A binder for this site on a SAM-dependent methyltransferase has to meet two kinds of chemistry at once. An exposed strand edge offers backbone hydrogen bonds, while the helix beside it mixes small alanines, which leave room for nonpolar side chains, with long, charged arginines.

The target sequence is: MRRDRVNARLRAVAAAIPEDAGSVADVGAGDGQLARHLSASGRRVVASERLPGPFQRLRESSPSLDCRLGDGLSVLRPAEVECVVMAGMGGCTIAGVLRASLAASPGLVSALRCLVLQPQQSAGELVEWLRAAGFRYLASAEASDRGRSYTVLVVQPPA

The starting binder, an 85-residue minibinder, is: MKYRITIYLYDEDDDLKPARVVGRKTLKNVTLEEAKKIARKMLKESLENDKDEDKDIVGYFLIYPDGEKRFPIYIEFLKRKKKKR

Co-folded model of the target and the binder:
């Protein structure tokens, strides 16, 4: 499988990002497939990974991207990007990252235009947590590919 | 309900290029499930009629609810394999 391919799941995530969002952070970018796709569409992209091994692979596969090593949203300054994407993680992991970011740097989260979230599992738990934490829903999409379904959520941070 | 459908195609082997829009339609007085069936039929026809016979083509449709301009509520993908020579 080619490293530059963007599968249907990641294309569904990209389709949910506002077209006029000129800057995006792909948090937990893996080997950079989505981040490179978003950059190719003309956006300014930050791609991050939490652990050194995955980060090295990200940097090697994506030498032209702004790649950062760090936990969750800690790699960003407030208002540095319009939107944050977290795709391909468990729903509880996504909720954990956001909870930690709200506790440590609430201004960072509140400055985001939106977040695009694609939980691989535990989507119900993520939805419940987002609602309880005061996130507002802009969209909730079902994406389907070869009989597999994915949930893509677009939310705004708490007011 | 009113739904808007947009149909996109792209070459699976060159998927960094933007997908191209090959169809749009607005549906009135349908359910979401009816809109999905109509969109799926439109997508299948677009894939079958695409003239790039030497490539695997992926298509997808987006369905937007009434009043929503930027965020779809449903996305579905379908692949057409390259045609045998």

All structures and outcomes here are computed, so each change in binding is a prediction rather than a measurement.

At the start, the binder's fourth strand pairs with the target's backbone at Glu142 and Ser144, and a loop after its first strand lies against target Arg5, Val6 and Arg11. Each round mutates the reference, meaning the best design so far. Mutated residues always belong to the binder, and the partners they touch belong to the target.

Round 1 combines Tyr10Trp, Asp15His and Phe77Trp. Tyr10 rests on target Arg11, loop residue Asp15 contacts Arg5, Val6 and Arg11, and Phe77, on the fourth strand, lies against Ala8, Arg11, Ala12 and Asp145. The variant comes out behind in the prediction, with no reliable placement on the target. Three larger side chains may crowd the area around Arg11, but none can be blamed individually.

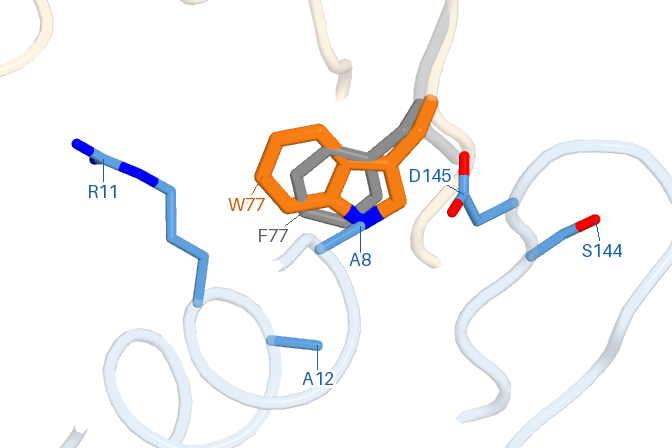
Phe77Trp near target Ala8, Arg11, Ala12 and Asp145, with the old side chain gray, the new one orange and target residues blue. Here and below, any dashes link polar atoms that lie close in one sampled model; some don't hold up in repeat predictions, and the text doesn't count them.

Round 2 tries Ala19Val, Phe71Leu and Tyr74Ile. Ala19 grazes target Arg11, strand residue Tyr74 leans on Glu142, and Phe71 reaches from a loop into a nonpolar patch of Pro18, Leu138, Ala139 and Val154. Predicted binding is reduced, and the binding mode becomes uncertain. Leucine may cover that patch less well than a ring does.

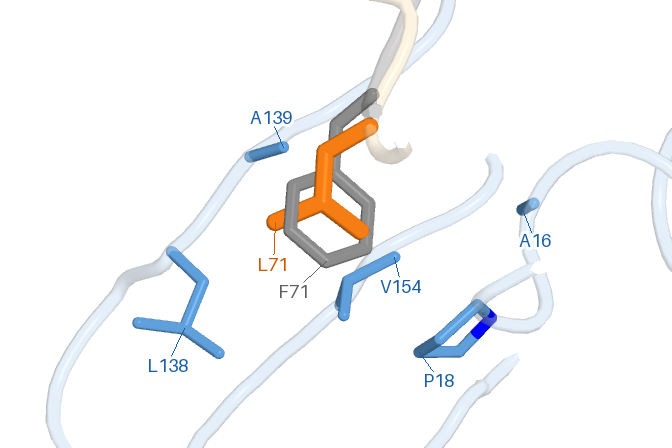
Phe71Leu beside target Pro18, Leu138, Ala139 and Val154.

Round 3 makes two conservative mutations, Lys17Arg and Ile75Val. Lys17 only brushes target Arg11, whereas Ile75 sits against Ala12 and Ala143 and pairs its backbone with Glu142 and Ser144. The modelled interface deteriorates, leaving no dependable arrangement. Valine, one carbon shorter, could leave a gap over the alanines, though the arginine may also contribute.

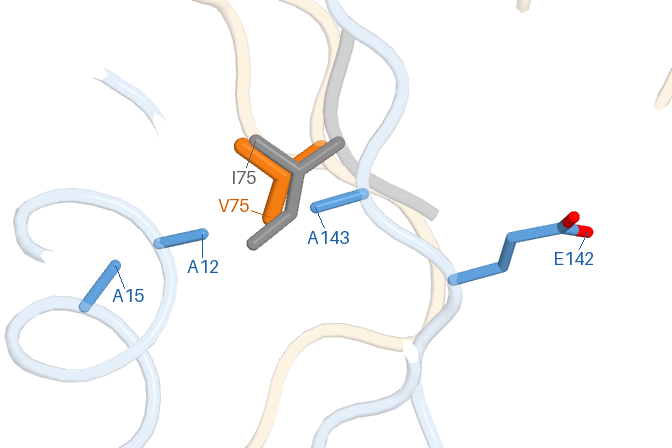
Ile75Val among target Ala12, Ala15, Glu142 and Ala143.

Round 4 pairs Phe71Tyr, on the nonpolar patch, with Lys79Asp, at a fourth-strand position without a lasting partner. Predicted binding is greatly improved, and this becomes the reference. Tyr71 keeps the same neighbors, and Asp79 forms a salt bridge with target Arg5. Binder Tyr10 and Glu12 now reach target Asn7, and a backbone hydrogen bond to Arg11 passes from binder Asp15 to Asp14. Reversing a charge near an arginine is a plausible explanation, but the tyrosine may share the credit.

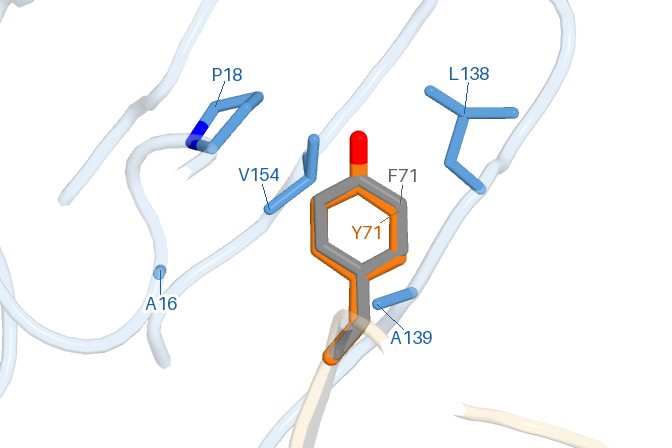
Phe71Tyr with target Pro18, Leu138, Ala139 and Val154.

Round 5 introduces Ile73His and Phe77Trp. Ile73 bonds backbone to backbone with target Glu142, and Phe77 spans the helix and strand. The pair is predicted to be very damaging, and no convincing complex emerges. Histidine favors strands less than isoleucine does, and tryptophan may be too bulky here.

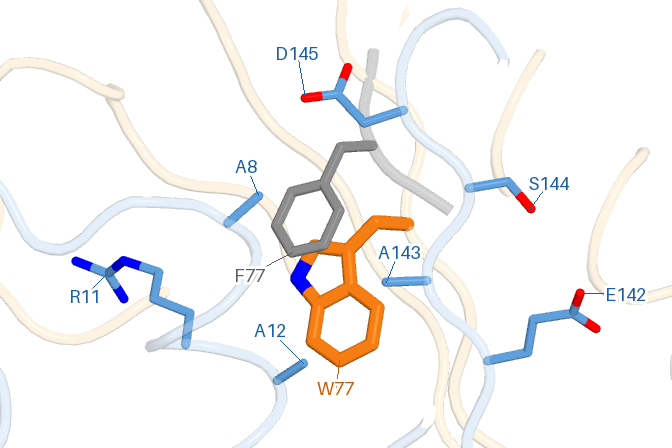
Phe77Trp near target Ala8, Arg11, Ala12, Ser144 and Asp145.

Round 6 tests Lys17Glu alone, at a loop residue that now has a backbone hydrogen bond to target Arg11. It comes out ahead in the prediction and is carried forward. The bond is unchanged, so direct contacts do not explain the gain. A negative charge probably suits this arginine-rich region better, even at a distance.

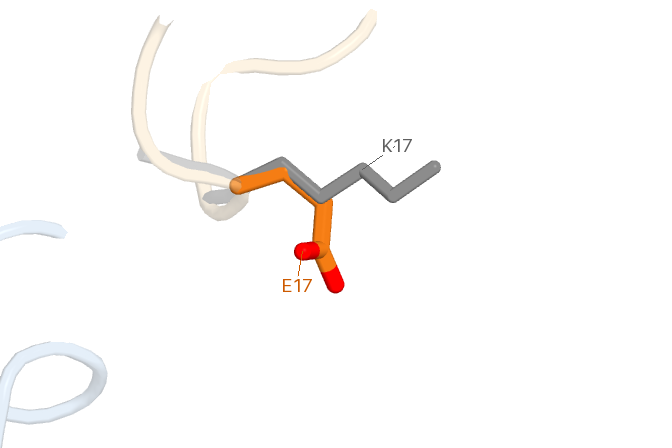
Lys17Glu, with no target residue close enough to be drawn.

Round 7 brings together Pro18Arg, Val58Phe and Phe77Gln. The binder's Pro18 skims target Arg11, Val58 on the third strand touches Arg5, and Phe77 still covers Ala8 and Ala12. The modelled interface deteriorates sharply, and the binder's position is unresolved. Losing the ring at 77, adding bulk at 58 and adding positive charge near Arg11 could each be responsible.

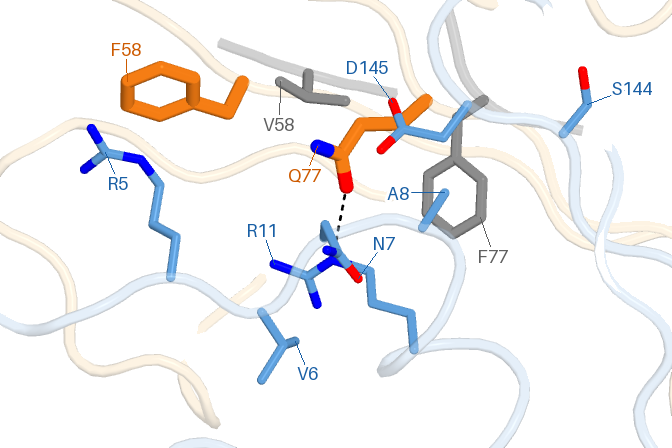
Phe77Gln and Val58Phe near target Arg5, Ala8, Arg11 and Asp145.

Round 8 makes the single mutation Leu62Ala, shortening a third-strand side chain that rests on target Ala15. Predicted binding is severely reduced. Alanine no longer holds that contact, and binder Tyr10, Tyr60 and Glu76 lose their packing against target Asn7, Arg11 and Ser144, respectively. The leucine seems to seat the whole sheet, a larger role than its modest contact suggests.

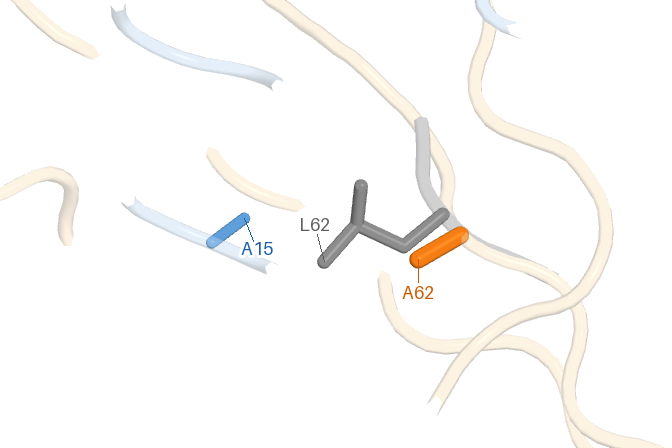
Leu62Ala opposite target Ala15.

Round 9 combines Leu62Asn with Ile73His, replacing the residues that meet target Ala15 and the backbone of Glu142. The design comes out far behind in the prediction, without a credible docking position. A polar amide is probably a poor partner for alanine's methyl group, consistent with round 8, although the histidine confounds the test.

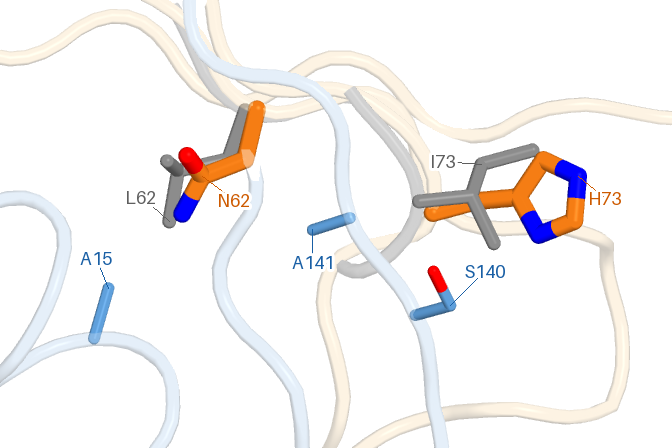
Ile73His and Leu62Asn near target Ala15, Ser140 and Ala141.

Round 10 tries Leu16Trp, where the loop's leucine touches target Arg36. The mutation is predicted to be tolerated, with no real gain, so the reference stays. Trp16 nestles among Leu10, Arg11, Gln33, Leu34 and His37, hydrogen bonding to the histidine. Meanwhile binder Tyr10 and Glu12 lose their contacts with target Asn7, and Asp14 its bond to Arg11. The gains and losses apparently cancel.

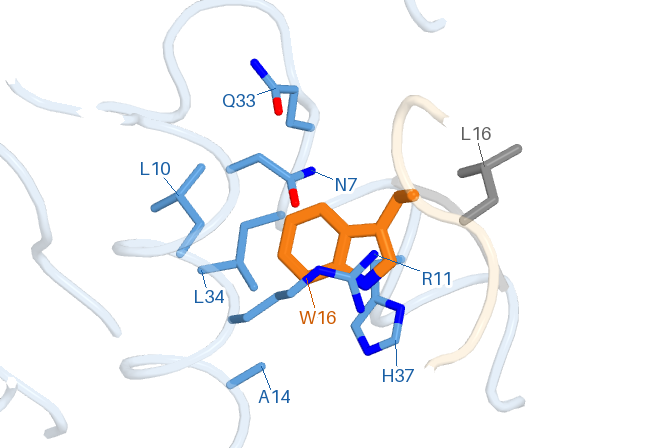
Leu16Trp among target Leu10, Arg11, Gln33, Leu34 and His37.

Round 11 joins Tyr10His to Leu16Tyr. Tyr10, on the first strand, lies against target Asn7 and Arg11, and Leu16 against Arg36. This is predicted to be strongly damaging, and the binder finds no settled position. Since position 16 accepts tryptophan, size alone is an unlikely cause; the tyrosine's hydroxyl or the smaller ring at 10 might matter.

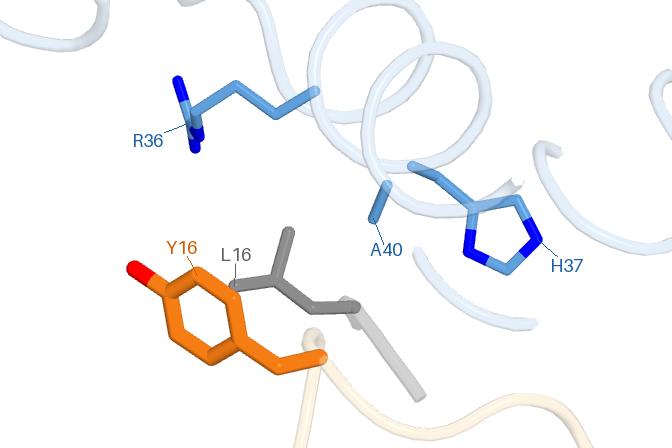
Leu16Tyr near target Arg36, His37 and Ala40.

Round 12 makes Asp11Leu, Tyr74Ser and Glu76Asn. Asp11 hardly reaches target Asn7, Tyr74 leans on Glu142 and Ser144, and Glu76 on Ser144. Predicted binding is essentially unchanged, and the reference is kept. Leu11 has no stable partner, and Ser74 and Asn76 only graze the strand. The loop trades the contacts also lost in round 10 for a salt bridge from binder Asp15 to target Arg36 and packing of Leu16 on Asn7 and Leu10. The side chains at 74 and 76 appear replaceable.

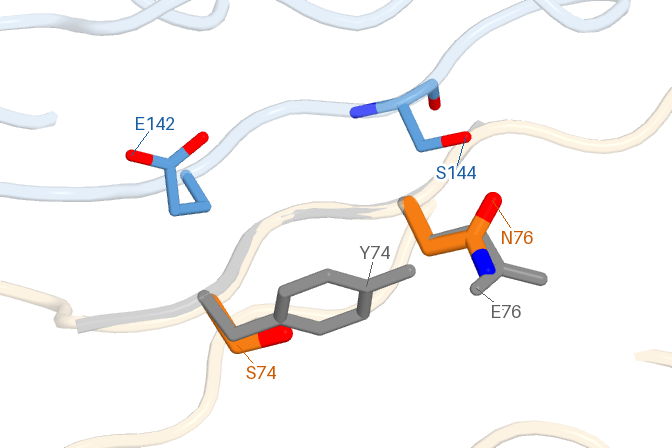
Tyr74Ser and Glu76Asn beside target Glu142 and Ser144.

Round 13 tests Glu12Tyr, Tyr71Met and Ile75Asn. Glu12 has a backbone hydrogen bond to target Asn7, Tyr71 covers the nonpolar patch, and Ile75 contacts Ala12 and Ala143. Predicted binding falls steeply, with no trustworthy model of the complex. Giving up both a ring and a branched nonpolar side chain probably weakens the central packing, though the mutations cannot be separated.

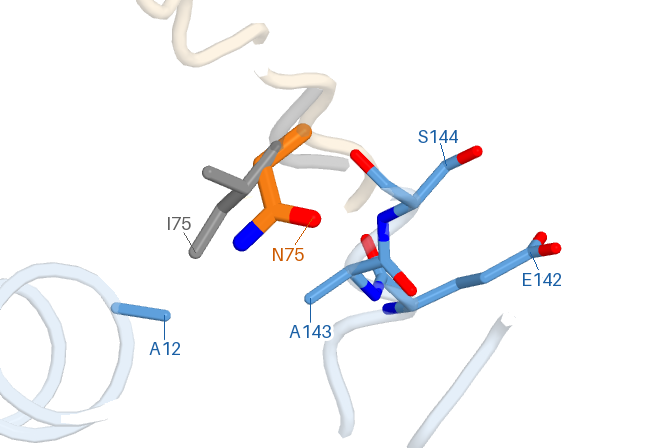
Ile75Asn near target Ala12, Glu142, Ala143 and Ser144.

Round 14 combines Asp11Thr, Arg70His and Tyr74Arg. Asp11 lightly touches target Asn7, and Tyr74 rests on Glu142 and Ser144. Loop residue Arg70 forms a salt bridge with Asp20 but also sits near the like-charged Arg113. The modelled interface improves, giving a new reference. Thr11 makes no lasting contact, His70 settles on Pro18, and Arg74 forms a salt bridge with Glu142. The loop again gives up the contacts lost in round 10, while binder Asp14, Asp15 and Leu16 gain target Gln33, Arg36 and Asn7, respectively. Relieved repulsion and the new charge pairs may both help.

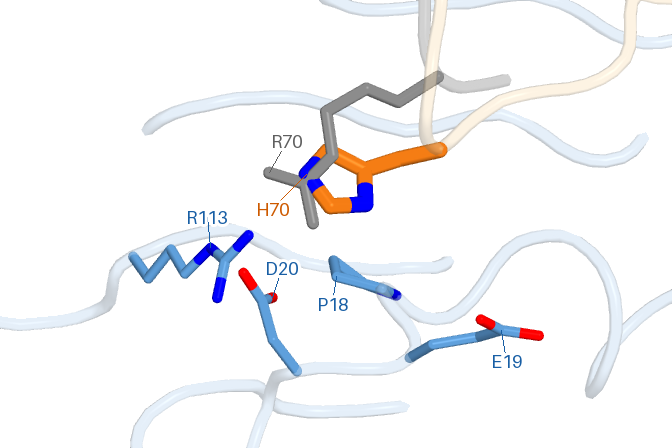
Arg70His near target Pro18, Glu19, Asp20 and Arg113.

Round 15 applies Thr11Asp, Tyr71Lys and Ile73Glu. Thr11 has no regular partner, Tyr71 lies on the nonpolar patch, and Ile73 pairs with target Glu142. The prediction puts the variant far behind and cannot place it reliably. Aspartate at 11 was present in earlier references, so the charges introduced at 71 and 73 are likelier causes.

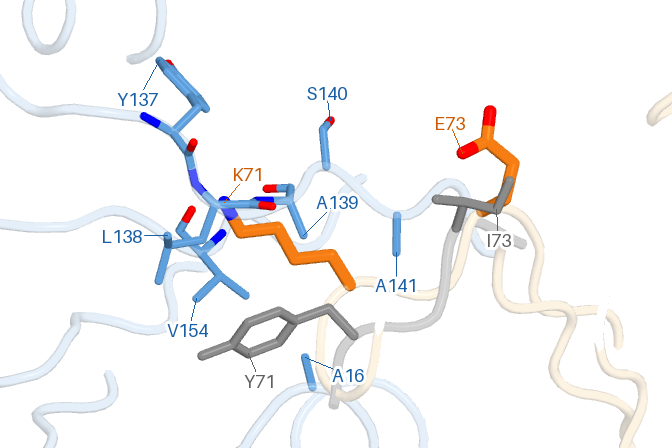
Tyr71Lys and Ile73Glu near target Leu138, Ala139, Ala141 and Val154.

Round 16 pairs Leu16Gln with Pro72Phe. Leu16 now lies among target Asn7, Leu10, Arg11, Gln33, Leu34 and His37, and Pro72 touches Ala15 just before the fourth strand. The modelled interface deteriorates badly, and no clear binding mode remains. Glutamine may be too polar for that pocket, or the loop may need proline's rigidity.

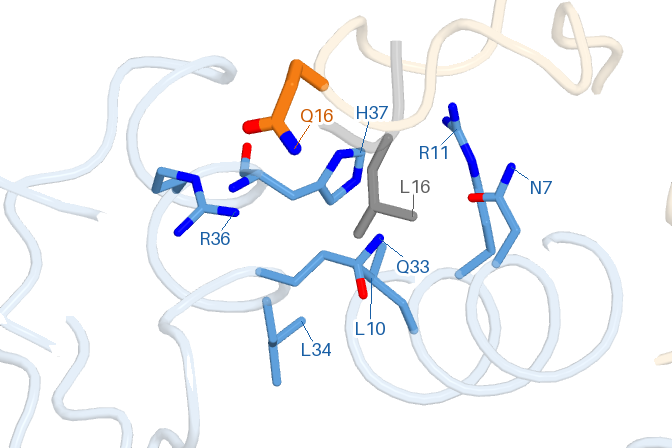
Leu16Gln among target Leu10, Arg11, Gln33, Leu34 and His37.

The best design is the reference from round 14, carrying Asp11Thr, Lys17Glu, Arg70His, Phe71Tyr, Tyr74Arg and Lys79Asp. It comes out far ahead of the start in the prediction, with a confidently modelled interface.

Its sequence is: MKYRITIYLYTEDDDLEPARVVGRKTLKNVTLEEAKKIARKMLKESLENDKDEDKDIVGYFLIYPDGEKHYPIRIEFLDRKKKKR

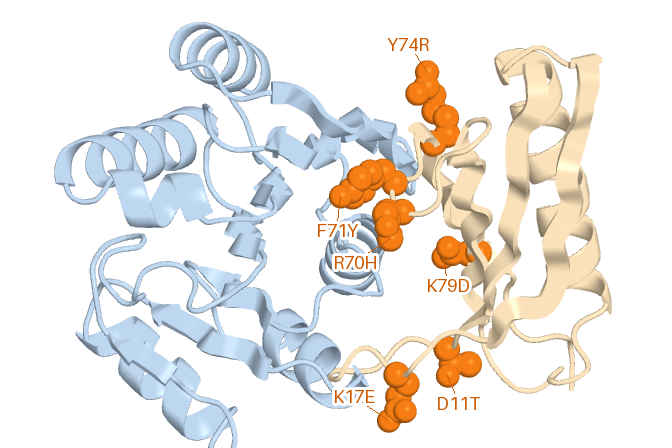
The final complex, with the target pale blue, the binder pale orange and side chains that differ from the start as orange spheres.

For this target, the predictions favor a binder strand paired with Glu142 and Ser144 and supported by nonpolar packing. Binder Leu62 on target Ala15 has the most direct evidence. An aromatic ring at 71, isoleucines at 73 and 75, and phenylalanine at 77 also appear preferred, though these were only altered in combinations. Position 16 accepts leucine or tryptophan.

Around that core, the predictions favor complementary charge: glutamate at binder position 17 and, less certainly, aspartate at 79 facing target Arg5 and Arg146, arginine at 74 facing Glu142, and histidine at 70 near Arg113. They argue against shrinking the core side chains or making them polar, against tryptophan at 77, and against positive charge near the target's arginines.